Student: Which surface of the target does the binder cover?

Tutor: A mostly helical face of a TraR/DksA family transcriptional regulator from Thermomonospora, plus an adjoining loop. Nonpolar side chains lie there among arginines and acids.

Student: The target sequence is MATDAPGRLSSVQLQALRERIEADLSWRAIRLDQLVTRLREDPLSGTERPGLLAEVIAAETHLAELRRALERIGEGDFGRCERCGDPIGYALLKLRPLTSRCATCR

The starting design, a 91-residue minibinder, is GTEEERRRVRREERITFGVTRQALRRLRRRIRDFLRRRRERRRRGPPPDPAATAAADAAEARAILRLARIIAREIPIATAELTRKRRALAQ

In silico complex, binder last:
Amino acid sequence: MATDAPGRLSSVQLQALRERIEADLSWRAIRLDQLVTRLREDPLSGTERPGLLAEVIAAETHLAELRRALERIGEGDFGRCERCGDPIGYALLKLRPLTSRCATCR
Amino acid sequence: GTEEERRRVRREERITFGVTRQALRRLRRRIRDFLRRRRERRRRGPPPDPAATAAADAAEARAILRLARIIAREIPIATAELTRKRRALAQ
Repeated sequence: MATDAPGRLSSVQLQALRERIEADLSWRAIRLDQLVTRLREDPLSGTERPGLLAEVIAAETHLAELRRALERIGEGDFGRCERCGDPIGYALLKLRPLTSRCATCR
Repeated sequence: GTEEERRRVRREERITFGVTRQALRRLRRRIRDFLRRRRERRRRGPPPDPAATAAADAAEARAILRLARIIAREIPIATAELTRKRRALAQ
């Protein structure tokens, strides 16, 4: 496909990003399970439970972002700014696949 | 010494309460956003792929429930540990 419409992802580009997001989702789901397991261990040192809980919440938040990106791919909305609808370029998405807003709407 | 331990426990308490508030705010926001997106989809009519939409909604609901269970279990445990430590230091 020689035409990269301004800001639109080609089917090859979209599939590559999808595969990266799916791989990251798999790895981070394992990470979350490990963190939850550590949170439940007894004995934790008494000083580390609040920090570990914060890590669990942050990890769950990141996992939710990955799931939303896959939902947007399935809905046909991936790569568009959630605020204005303008396309987000492949170069930016290649660096940061979870970008949901264009530079103007950040 | 004992005063150093008391300061450490107070700091841990502040962290635990801060994390608790943050976690509850995040959970509330995710539920609100989830319900809002479902309402917006209903207004637009049937989705292009109903089975994929239902699967995505089920996955998000499960994720929300997992987060809620983590919060419901872990916050009381951390709070009870802090209470125990404070009582031990007060002797």

How are its variants judged?

Tutor: Each round is compared with the parent, the best design so far. All structures and outcomes here are computed, not measured.

Student: How does E74I affect the binder?

Tutor: It probably underperforms the parent by far. E74, on the binder's second helix, lies against target L39 and forms a salt bridge with target R49. Isoleucine cannot make that ion pair, which may be why the variant has no reliable placement.

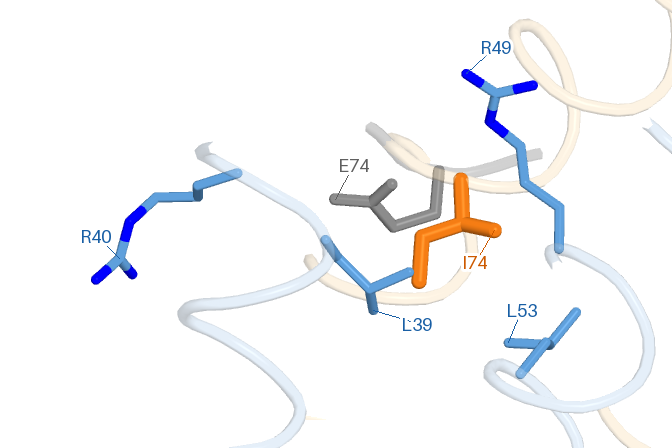
E74I near target L39, R40, R49 and L53, with the old side chain gray, the new one orange and target residues blue. Each close-up shows one of several predicted models, with close polar atoms joined by dashes; the text goes by what most predictions agree on, which may be fewer bonds.

Student: Does I77M/K85R make a better or a worse binder?

Tutor: Neither; it is predicted to stay comparable. On the second helix, I77 rests on target R49, and K85 hydrogen-bonds to the backbone of target G46. Their replacements only graze those residues, so these contacts seem dispensable. The parent stays.

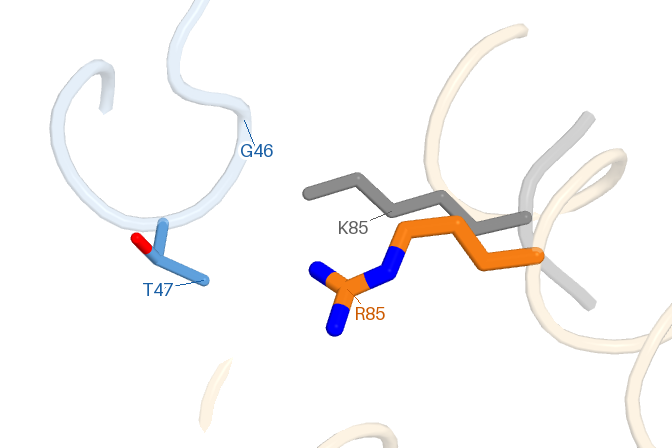
K85R beside target G46 and T47.

Student: Is E74K/A78P a stronger binder than the parent?

Tutor: No, it is predicted to be far weaker, with no dependable docking. Both original residues meet target R49. Lysine reverses the charge facing it, while proline can disrupt the binder's helix. Either could be responsible.

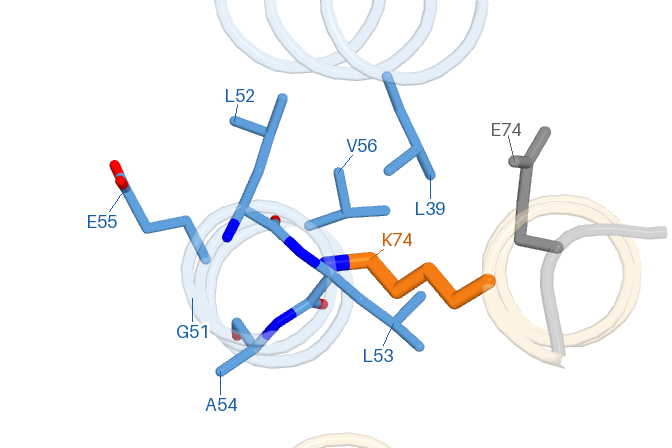
E74K laid onto the parent's pose, near target L39, L53 and V56.

Student: Is E74P a gain or a loss for binding?

Tutor: A large predicted loss, again without a trustworthy pose. Proline removes both the acid that pairs with target R49 and a backbone hydrogen bond within the helix.

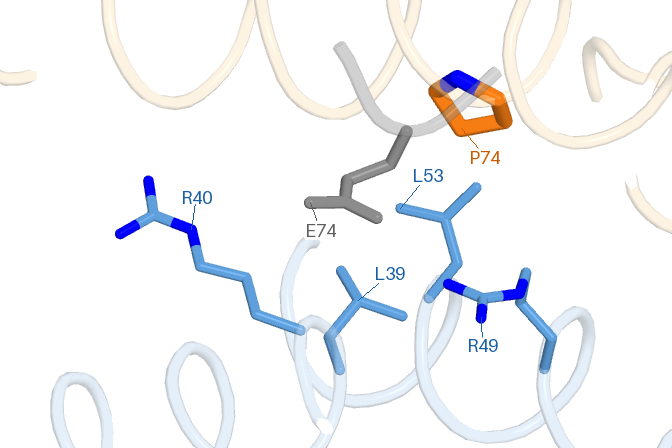
E74P laid onto the parent's pose, near target L39, R40, R49 and L53.

Student: Would A23V/I70Y make the binder better?

Tutor: Probably not; it looks worse. A23, on the first helix, sits against target I57, and I70, on the second, against target V56. The variant cannot be placed with confidence. Extra bulk may crowd this nonpolar patch, though neither mutation can be singled out.

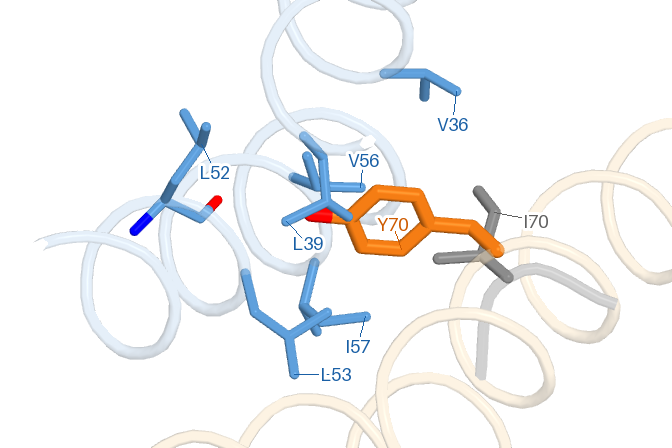
I70Y laid onto the parent's pose, near target V36, L39, L53 and V56.

Student: Does I15V reduce the binder's hold?

Tutor: No, the predicted hold is about the same. I15, on the first helix, leans on target P50, which the shorter valine only brushes. A close fit seems optional here, and the parent is unchanged.

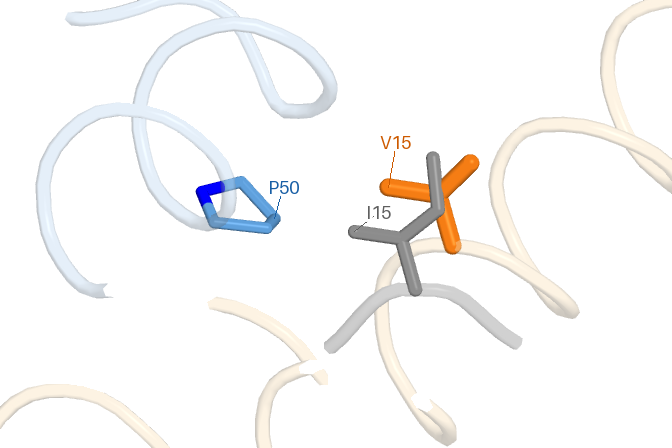
I15V beside target P50.

Student: How does A63L compare with the parent?

Tutor: It probably matches it. On the second helix, alanine scarcely reaches target E60 and R67, whereas leucine settles against that arginine. Binder R37 also gains a salt bridge with target E71, yet the added contacts bring no clear benefit, so alanine stays.

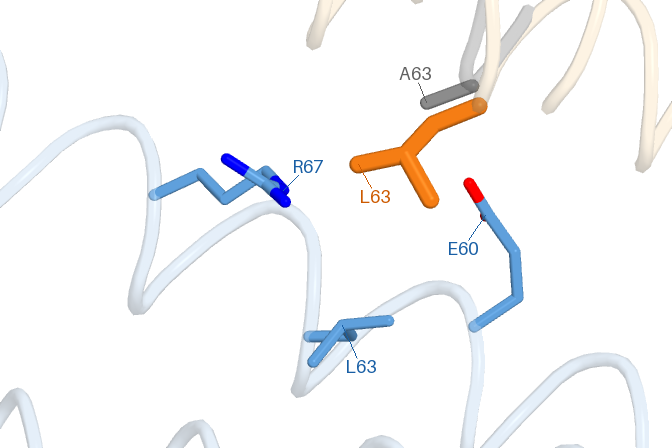
A63L near target E60, L63 and R67.

Student: Is the binder better or worse with L67R?

Tutor: Much worse, by prediction, and its docking becomes uncertain. Binder L67, on the second helix, only skims target I57 and E60, so lost contacts explain little. Perhaps a long, charged side chain fits poorly where leucine helps support the binder's helices.

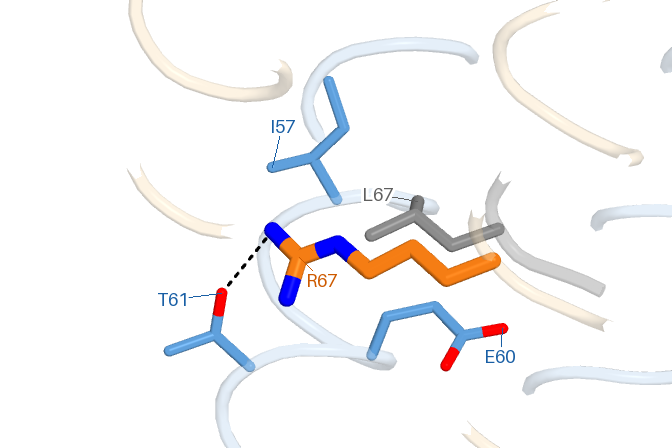
L67R near target I57, E60 and T61.

Student: Does E81D bind more strongly than the parent?

Tutor: Yes, far more strongly in the prediction, and it becomes the parent. E81, on the second helix, lies along target R49 and forms a salt bridge with it. The shorter aspartate gives that up and just grazes target G46. Binder R66 also no longer sits near the like-charged target R67, but the contacts do not really explain so large a gain.

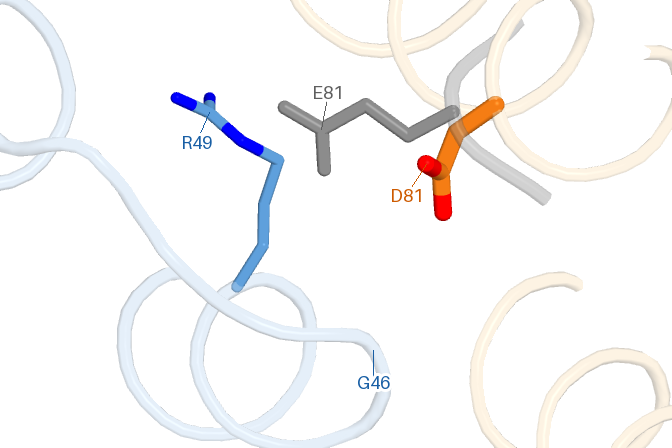
E81D near target G46 and R49.

Student: Is V19M/E74D a gain or a loss?

Tutor: Seemingly neither; a wash. V19, on the first helix, covers target L53 and A54, while E74 meets target L39, R49 and L53. Neither replacement keeps a consistent contact, and the binder adopts a different pose. That makes it weak evidence that aspartate can do glutamate's job, and neither mutation is kept.

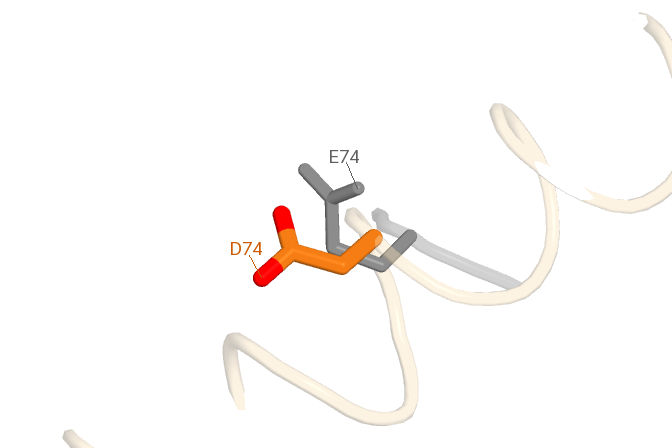
E74D with the old binder laid onto the new pose, and no target residue near enough to draw.

Student: Would E12Y/D49S improve the binder?

Tutor: Probably not; it looks unchanged. On the first helix, E12 touches target G46 and T47, and tyrosine trades T47 for P50. Binder position 49, in a loop, has no lasting contact with either side chain. Both mutations are dropped.

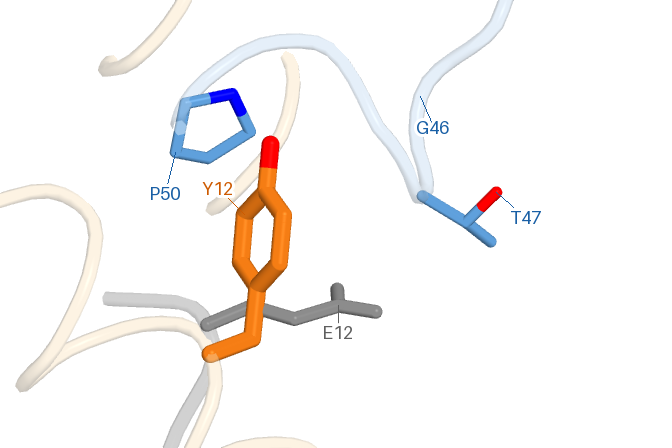
E12Y near target G46, T47 and P50.

Student: Does I70L/D81N loosen the hold?

Tutor: Yes, the modelled hold is reduced. I70 contacts target V36 and V56; leucine keeps V56 but swaps V36 for L39 and L53. Asparagine, like aspartate, only brushes the target near G46. Binder R66 loses its contact with target L32 and its salt bridge with D33. A shifted second helix might be the cost, but the two mutations cannot be separated.

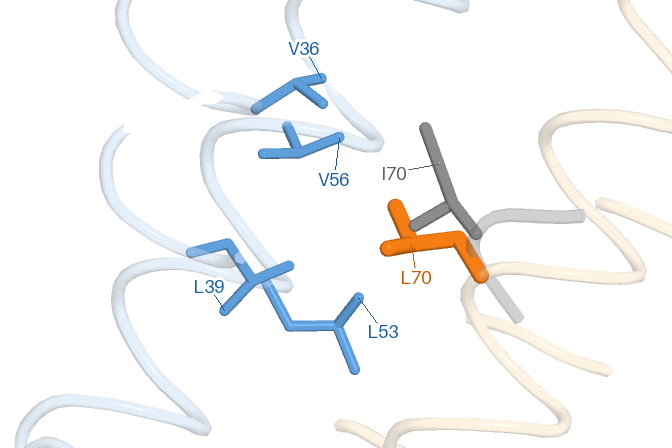
I70L among target V36, L39, L53 and V56.

Student: How does R73W fare against the parent?

Tutor: It probably underperforms by a wide margin. R73, on the second helix, lies against target R40 and near R49, despite their shared positive charge. Tryptophan makes no stable contact. The long, flexible arginine apparently offers a fit that outweighs the repulsion.

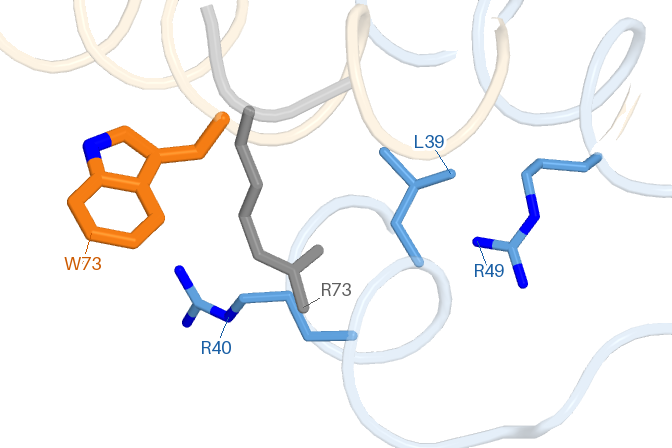
R73W near target L39, R40 and R49.

Student: Does D81M give a better or a worse binder?

Tutor: Neither; it is expected to be comparable, so D81 stays. Aspartate grazes target G46, and methionine lightly touches L44, S45 and G46. Since a neutral residue does as well, the earlier gain may come from removing glutamate more than from anything aspartate supplies.

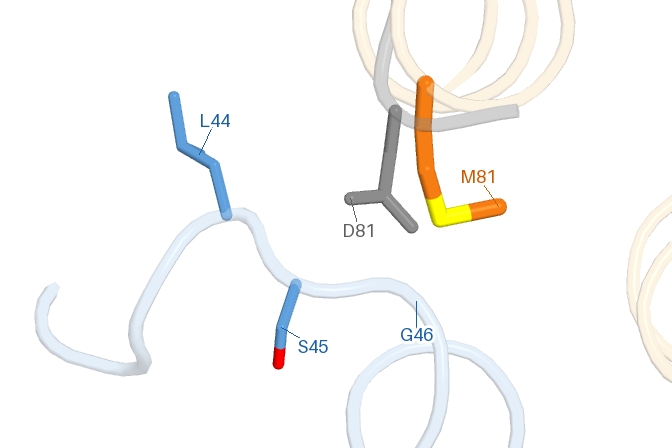
D81M near target L44, S45 and G46.

Student: Is R26Y/A63R stronger than the parent?

Tutor: Yes, it is predicted to be stronger, and it becomes the parent. R26, on the first helix, rests on target T61. Tyrosine spreads across target I57, E60 and T61, hydrogen-bonding to E60 and the T61 backbone. R63 reaches target R67 more fully than alanine does, despite the like charge, and binder I15, V19 and R30 gain contacts too. A ring with a hydroxyl plausibly suits this partly polar patch, but the credit belongs to the pair.

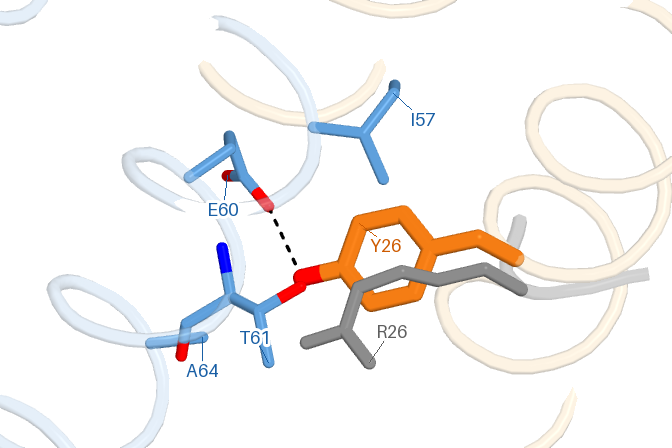
R26Y near target I57, E60, T61 and A64.

Student: Would you call I70V/E74R a gain or a loss?

Tutor: Seemingly a large loss. Valine keeps isoleucine's contact with target V36. Arginine at 74 hydrogen-bonds to the backbone of target L39 and P43, but gives up the R49 salt bridge and the L53 contact. Binder E12 and I15 also let go of the target's loop. Charge reversal is the likelier cause, though it is not isolated.

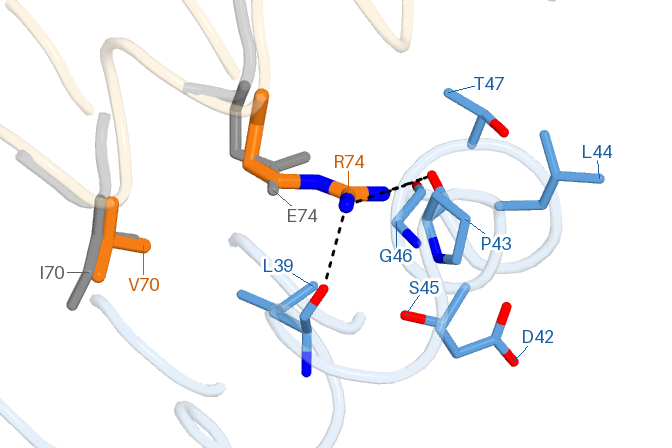
E74R and I70V, with target L39, P43 and the neighboring residues through T47.

Student: Would R30N make the binder better?

Tutor: Probably not; it looks far worse. R30, on the first helix, forms a salt bridge with target E60 and lies against A64. The short, neutral asparagine holds neither. Binder R63 pairs with E60 instead, leaving target R67, and that apparently fails to compensate.

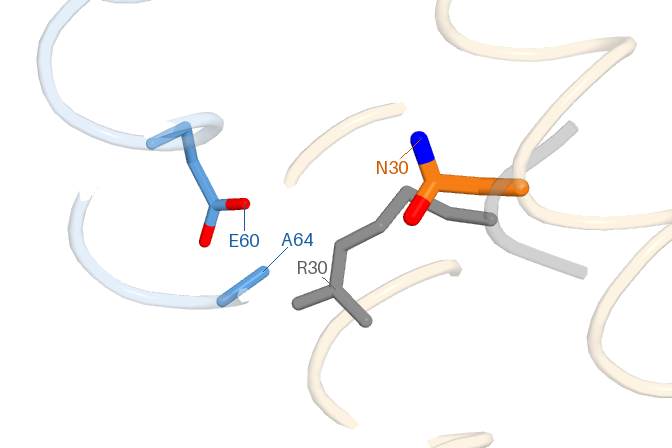
R30N near target E60 and A64.

Student: Which design comes out best overall?

Tutor: The one carrying R26Y/A63R/E81D, predicted to be far better than the start, with a confidently modelled interface. Its sequence is GTEEERRRVRREERITFGVTRQALRYLRRRIRDFLRRRRERRRRGPPPDPAATAAADAAEARRILRLARIIAREIPIATADLTRKRRALAQ

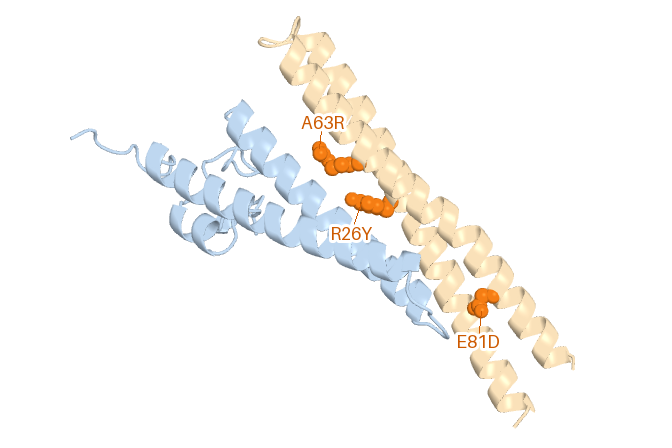
The final complex, with the target pale blue, the binder pale orange and side chains that differ from the start as orange spheres.

Student: So what does this target want from a binder?

Tutor: The predictions favor two charge pairs: binder E74 with target R49, and binder R30 with target E60. Between them, modest nonpolar residues at binder positions 19, 23 and 70 meet target L53, A54, I57 and V36. The models also favor keeping L67 and R73, and pairing Y26, across target I57, E60 and T61, with R63. At 81, aspartate or methionine does better than glutamate, while positions 12, 15, 77 and 85 tolerate the changes tried.

They argue against losing the acid at 74, putting arginine at 67, or trading the arginines at 30 and 73 for asparagine and tryptophan. Enlarging 23 and 70 together also looks costly, and proline within the second helix is best avoided.